Target, a DUF2493 domain-containing protein from a marine sediment metagenome: MKVIVCGDRHWIGWAAIKRELERLPSDTVIIHGAAKGADTIAGVLGVRMGLEVRVYPAEWEQFGRAAGAIRNKWMLDARPNLVLAFHNDIRRSRGTANMIGIARKKGVEVKLFED

Starting binder, a 91-residue minibinder: QEEKKKKKEEARPKKKNEKNRKEFRKLLRKAIRAFDKFEKYVKKKKSSDDEEIKKEVEKAKKRFIKAMKPYQKFLKKYSKGKKYFILKLLQ

Predicted starting complex, target first:
């Protein structure tokens, strides 16, 4: 099972992320975009749990303002089964909103969590 | 000329990758340890309303946030020039 984790760059609520990751199968692959907050926490917790973690950085120097959206498309091209988004107001985060929107258009399940 | 450039590029990535991998693992281990301590105190708080335990939870939270900053900075540096990479603490 391949799961994208995204969300607020200021997210510090590791307990919510840990709870959701613990519900996943033991052979789960965590995918995140190297952003601060939810992405990075999910990566640390994933490794701690013995899960494979795949990190997709945004190439800001090469793609400028489009780098985040391009990186999100690359994560979606890995054919994930699920997106977990941790954000209290996705209208304030273009990156998280983009990830949710393109995942839903591809028929990938999205679960949005607030703290 | 081209041969010299090729040799320099090949040698430099291998040596830098080994040093970067060691530093990355060090920062990742520190982040995990800070998380484990934070989780320990959060669990203690569930069984106690002690004001000292509440203070320890806040201290552990600050230490976790502090440990995450250098890890996150190195994560971005380590990922430069890669479409994606895999995090591994142990093989």
């Amino acid at each position: 099972m391949k799961v994208i984790v995204c969300g607020d760059r200021h997210w510090i609520g590791w307990a919510a992320i840990k709870r959701e990751l613990e519900r996943l199968p033991s052979d789960t692959v965590i995918i995140h975009g190297a952003a601060k907050g939810a992405d990075t926490i999910a990566g640390v917790l994933g490794v701690r749990m013995g899960l494979e973690v795949r990190v997709y950085p945004a190439e800001w120097e090469q793609f400028g303002r489009a780098a985040g959206a391009i990186r999100n498309k690359w994560m979606l091209d890995a054919r994930p089964n699920l997106v977990l988004a941790f954000h209290n107001d996705i209208r304030r985060s273009r990156g998280t909103a983009n990830m949710i929107g393109i995942a839903r258009k591809k028929g990938v399940e999205v679960k949005l969590f607030e703290d | 000329q081209e041969e010299k450039k090729k040799k320099k590029e090949e040698a430099r990535p291998k040596k830098k990758n080994e040093k970067n991998r060691k530093e990355f693992r060090k920062l990742l281990r520190k982040a995990i340890r800070a998380f484990d301590k934070f989780e320990k105190y959060v669990k203690k708080k569930k069984s106690s309303d002690d004001e000292e335990i509440k203070k320890e939870v806040e201290k552990a939270k600050k230490r976790f946030i502090k440990a995450m900053k250098p890890y996150q900075k190195f994560l971005k540096k380590y990922s430069k020039g890669k479409k994606y990479f895999i995090l591994k603490l142990l093989q």

The site spans a helical face of the target (W14, K18, T40, I41, V44, L45, V47 and R48), nearby loops and an exposed strand around V53 and V55. The binder lays two helices against the helical face and pairs a short strand with the target's. All structures and binding effects described here are computed predictions, not measurements. Each design is made from, and compared with, the best one so far, called the template. Residues belong to the binder unless assigned to the target.

The first design carries L75F/K76N, and predicted binding persists unchanged. In the second helix, L75 rests on target A34, whereas phenylalanine also reaches target H32 and V55. N76 gives up a marginal contact with target A34. Meanwhile L28 and A31 lose target V44, which may offset the ring's wider reach. The starting binder remains the template.

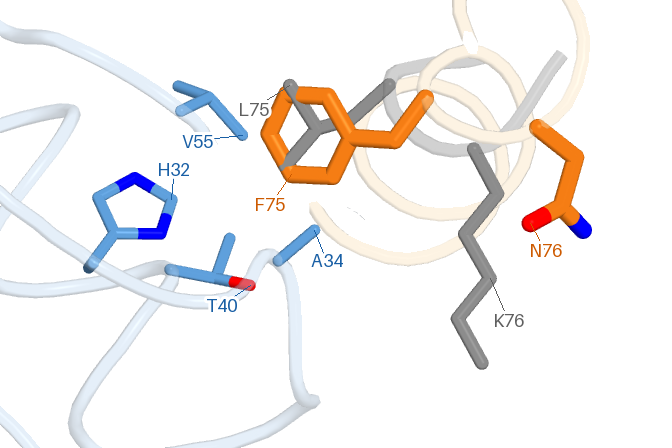
L75F/K76N near target H32, A34, T40 and V55, with old side chains gray, new ones orange and target residues blue. The close-ups each come from a single predicted structure, whose polar contacts are dashed; the text goes by what most predictions agree on, which may be fewer bonds.

The G81A/F85V variant looks like a worse binder than the template in the prediction. V85 preserves the strand's backbone hydrogen bonding to target V55 but loses side-chain packing there, and A81 no longer brushes target E59. A loop glycine can adopt conformations that alanine disfavors, so either substitution could be responsible. Neither is retained.

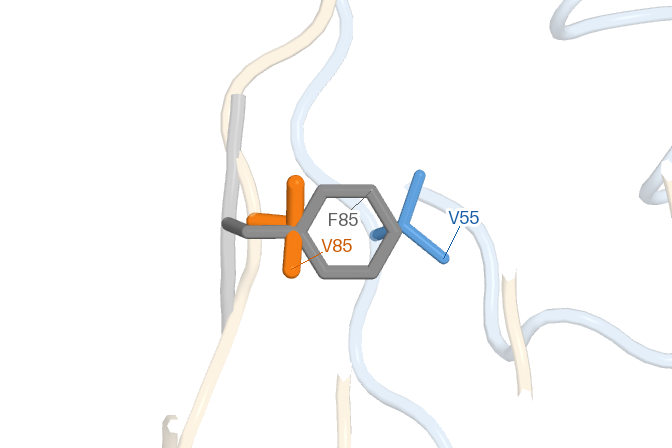
F85V beside target V55.

For Y84S/L87V, the prediction is a gain in affinity. Just before the strand, S84 keeps the tyrosine's contact with target Y56 but not with R54. V87 still packs against target V47 and V53 and pairs with the V53 backbone, while releasing target G43 and V55. F85 newly reaches target P57. Valine's preference for strands may help the smaller side chains fit, although the substitutions are not separated. This design becomes the template.

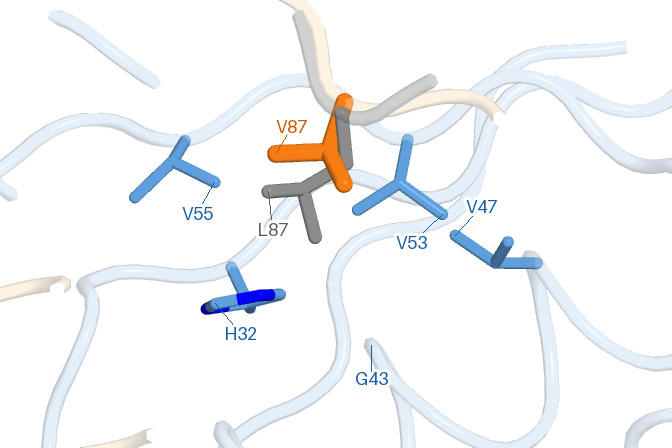
L87V among target H32, G43, V47, V53 and V55.

With I32M/K80Y/K88Y swapped in, the binder is predicted to be weaker. M32 lies against target R48 as isoleucine does, and Y88 loses only a glancing contact with target V47. Y80, however, cannot form the lysine's salt bridge to target E61, and neighboring G81 loses its backbone hydrogen bond to target E59. A loosened loop is a plausible cause, and the template stands.

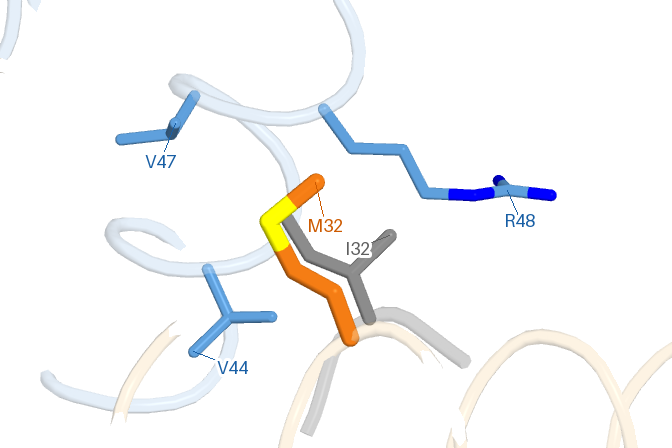
I32M near target V44, V47 and R48.

Under A31E/F38Y/F85L, modelled binding deteriorates. E31 and Y38 maintain the first helix's contacts with target V44 and W14, respectively, but glutamate brings a charge to a nonpolar surface, and M68 loses target V44. L85 keeps the backbone pairing without packing on target V55 or P57. The cost cannot be assigned to one substitution, and all are discarded.

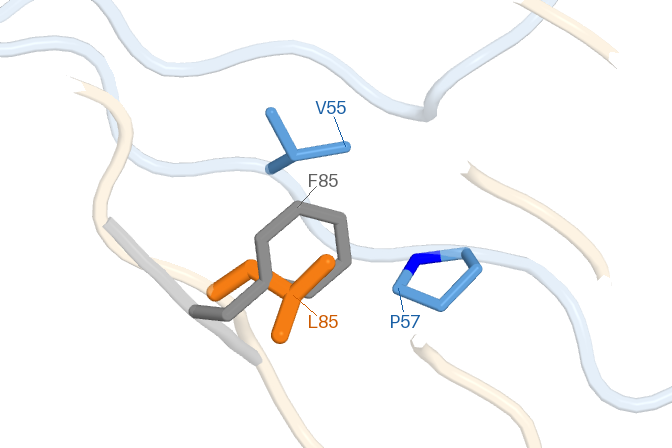
F85L beside target V55 and P57.

The K61R/K88L variant is computed to bind neither better nor worse than the template. Arginine at 61 only grazes target I12, like the lysine it replaces, and L88 has no stable partner. Both positions appear peripheral, and the template is kept.

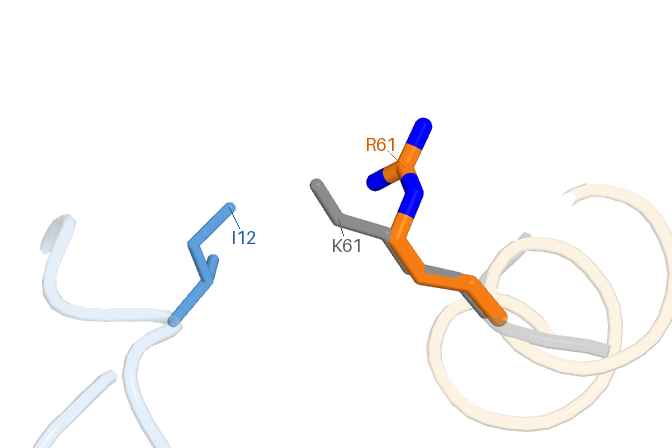
K61R near target I12.

A31I/I65L/K83I probably brings a loss in affinity, according to the prediction. I31 still meets target V44, L65 skims target I12, and I83 adds target Y56 to the lysine's contact with W74. On the strand, V87 stops packing against target V53. Bulk at 31 might shift the binder, but the contacts offer no clear explanation. The design is set aside.

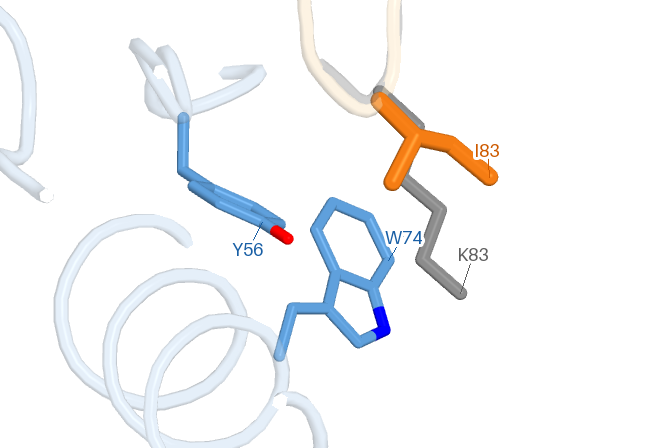
K83I beside target Y56 and W74.

Introducing Q72H/L75K/K88E gives a much weaker binder in the model. Q72 hydrogen-bonds to target T40 and the backbone of target A34, whereas histidine merely packs against target A35 and K36. K75 contacts target A34 and takes up a hydrogen bond to T40, but places a charge where leucine sat. E88 has no lasting contact. Disruption of this polar anchor in the second helix may explain the large drop, and nothing is carried forward.

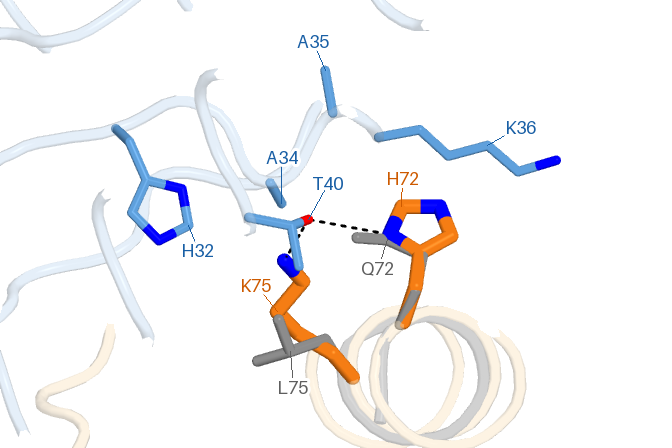
Q72H/L75K near target H32, A34, A35, K36 and T40.

With E39K/K83R, predicted binding declines relative to the template. E39 forms salt bridges with target K18 and R48. Lysine touches target W14 but puts a positive charge beside both former partners. Since R83 preserves the contact with target W74, charge reversal is the likelier cause. The template is unchanged.

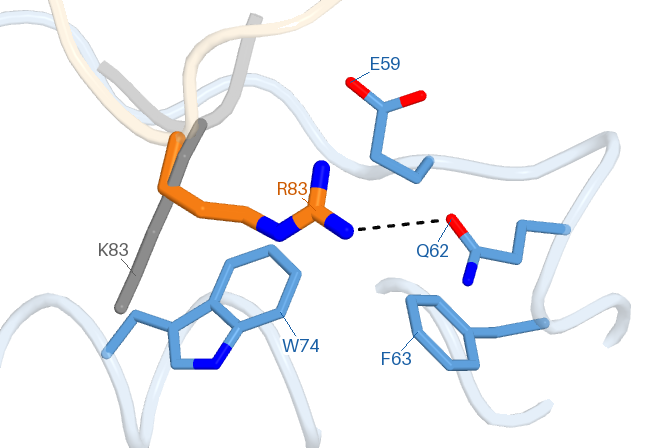
K83R near target E59, Q62, F63 and W74.

The F35M/V42L/K88R variant looks about equal to the template in computed binding. M35 keeps the phenylalanine's contacts with target W14, L45 and R48, exchanging K18 for V44, which suggests that a flexible nonpolar chain can fill this space. L42 loses target W14, while R88 gains a salt bridge to target E52. These changes may balance, and none is adopted.

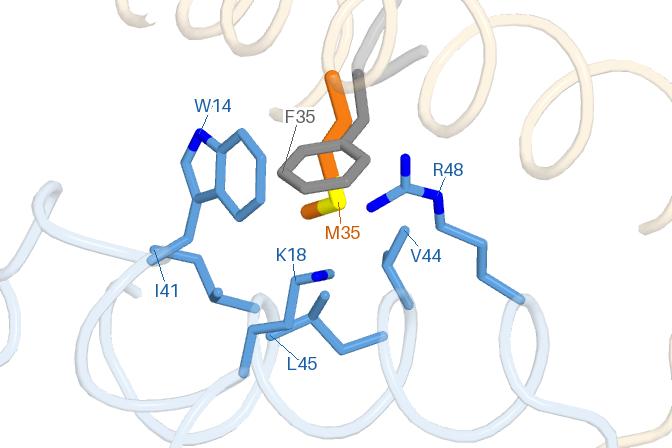
F35M among target W14, K18, I41, V44, L45 and R48.

For Q72R/I86V/L89P, the expectation is no real difference in affinity. R72 packs against target K36 and T40 without the glutamine's hydrogen bonds. V86 adds target R54 to its contact with E52, P89 shifts from target V47 to G50 and L51, and K88 forms a salt bridge with target E52. Gains around the strand may compensate for the lost hydrogen bonds. The template stays.

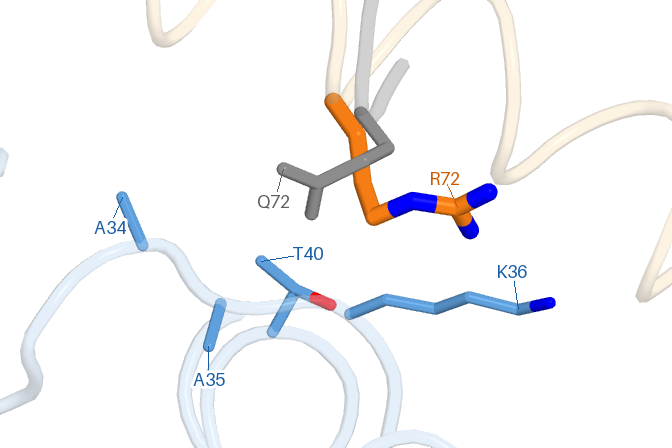
Q72R near target A34, A35, K36 and T40.

Substituting V42T/M68L/S79A leaves the binder predicted to bind much like the template. T42 and A79, similar in size to their predecessors, retain target W14 and P57, respectively. M68 spans target T40, I41 and V44, whereas leucine reaches only I41. That reduced coverage seems tolerable here, but the design does not replace the template.

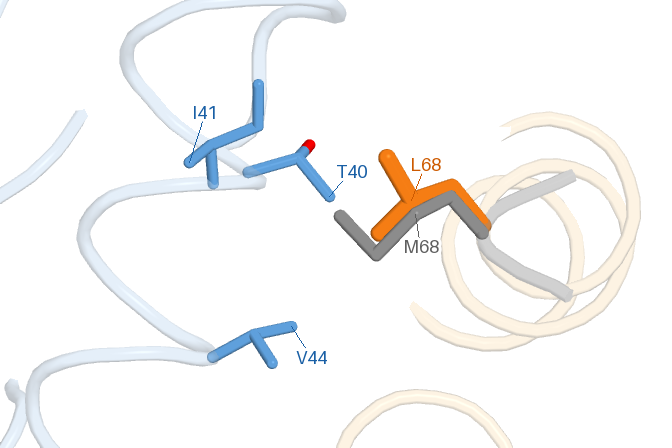
M68L beside target T40, I41 and V44.

With E9T/E10L/F85V, modelled binding improves. Positions 9 and 10, early in the first helix, make no sustained target contact before or after. V85 loses target P57 but keeps both backbone pairing and packing with target V55, the latter absent in G81A/F85V. L75 gains target V55 and K83 gains target Y56, although Q72 loses its hydrogen bond to target T40. Valine may suit the strand in this background, or the distant substitutions may act indirectly; the contacts do not decide. This design becomes the template.

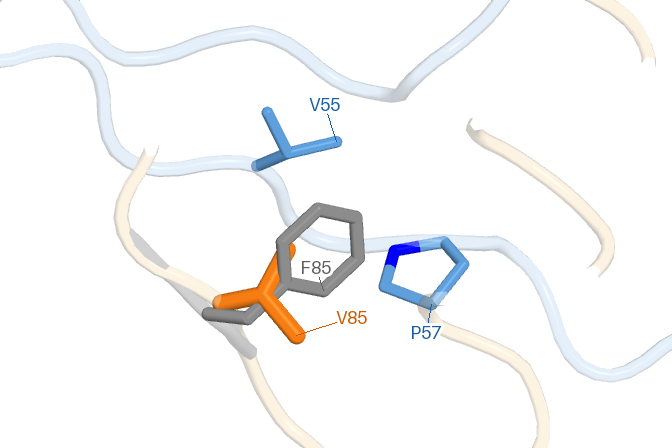
F85V near target V55 and P57.

The Q72R/K82G/K88R variant appears to be a poorer binder than the template in the model. R72 touches target A34 and K36 but lacks the hydrogen bond to the A34 backbone. G82 loses light contacts with target P57 and E59, and R88 finds no steady partner. K80 also loses its salt bridge to target E61, and A31 and M68 leave target V44. Because an earlier design tolerates Q72R, a more flexible loop may share responsibility. The substitutions are dropped.

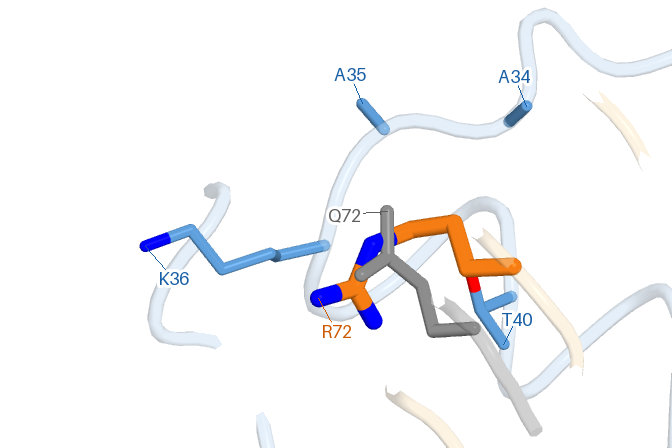
Q72R beside target A34, A35, K36 and T40.

K69E/K88R probably makes no real difference to predicted affinity. Position 69 has no stable target contact with either charge. R88 turns a fleeting approach to target E52 into a salt bridge, which may be too exposed to solvent to contribute much. The template is retained.

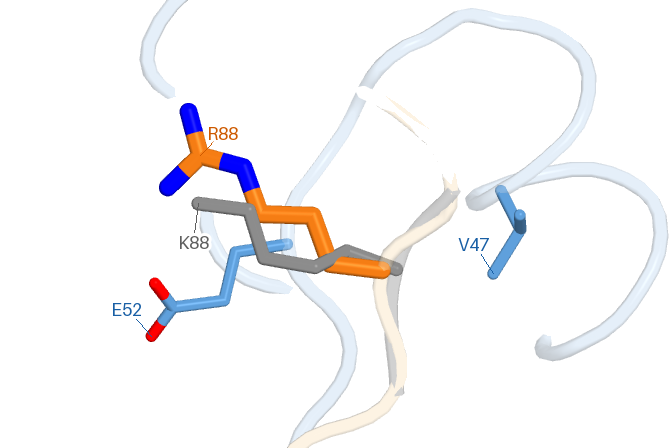
K88R near target V47 and E52.

Once K6R/K7A/M68A is introduced, the binder ends up weaker in the prediction. Positions 6 and 7 stay out of the interface. Alanine at 68 only grazes target T40, abandoning the methionine's packing on T40, I41 and V44. Y71 also loses target T40 and V44, and A31 loses V44. Given that leucine is tolerated, position 68 seems to need nonpolar bulk. The design is not kept.

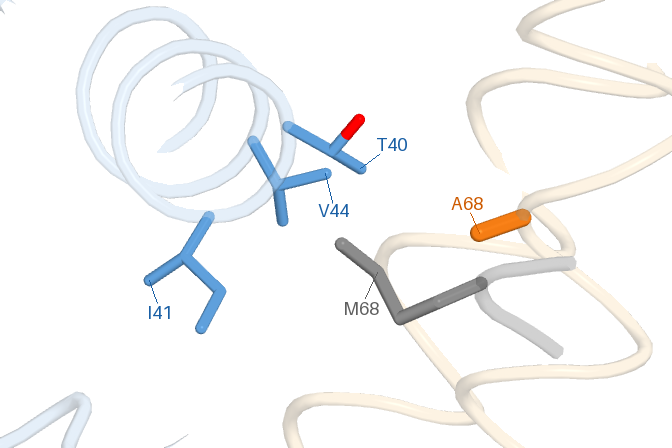
M68A beside target T40, I41 and V44.

The best design overall carries E9T/E10L/Y84S/F85V/L87V and is predicted to bind far better than the starting binder, with a confidently modelled interface.

Final binder: QEEKKKKKTLARPKKKNEKNRKEFRKLLRKAIRAFDKFEKYVKKKKSSDDEEIKKEVEKAKKRFIKAMKPYQKFLKKYSKGKKSVIVKLLQ

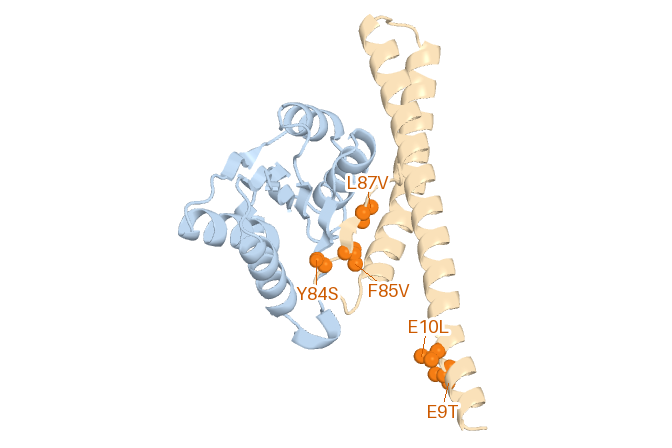
The final complex, with the target pale blue, the binder pale orange and side chains that differ from the start as orange spheres.

The predictions favor nonpolar coverage of the target's helical face, bordered by matching polar groups. F35, F38 and V42 cover target W14, while A31, M68 and Y71 gather around target V44. Methionine is tolerated at 35 and leucine at 68. Acidic D36 meets target R48, E39 meets target K18 and R48, and K80 meets target E61. Glutamine at 72 supplies a hydrogen bond to the target A34 backbone, with nonpolar L75 nearby. Along the strand, the favored arrangement is a small S84 followed by valines at 85 and 87, paired with target V55 and V53.

Changes to avoid, each inferred from designs with several substitutions, are a positive charge at 39, a large or charged residue at 31, alanine at 68, histidine at 72 together with lysine at 75, and disturbance of the loop at 80–82. An added salt bridge from position 88 comes with no predicted benefit.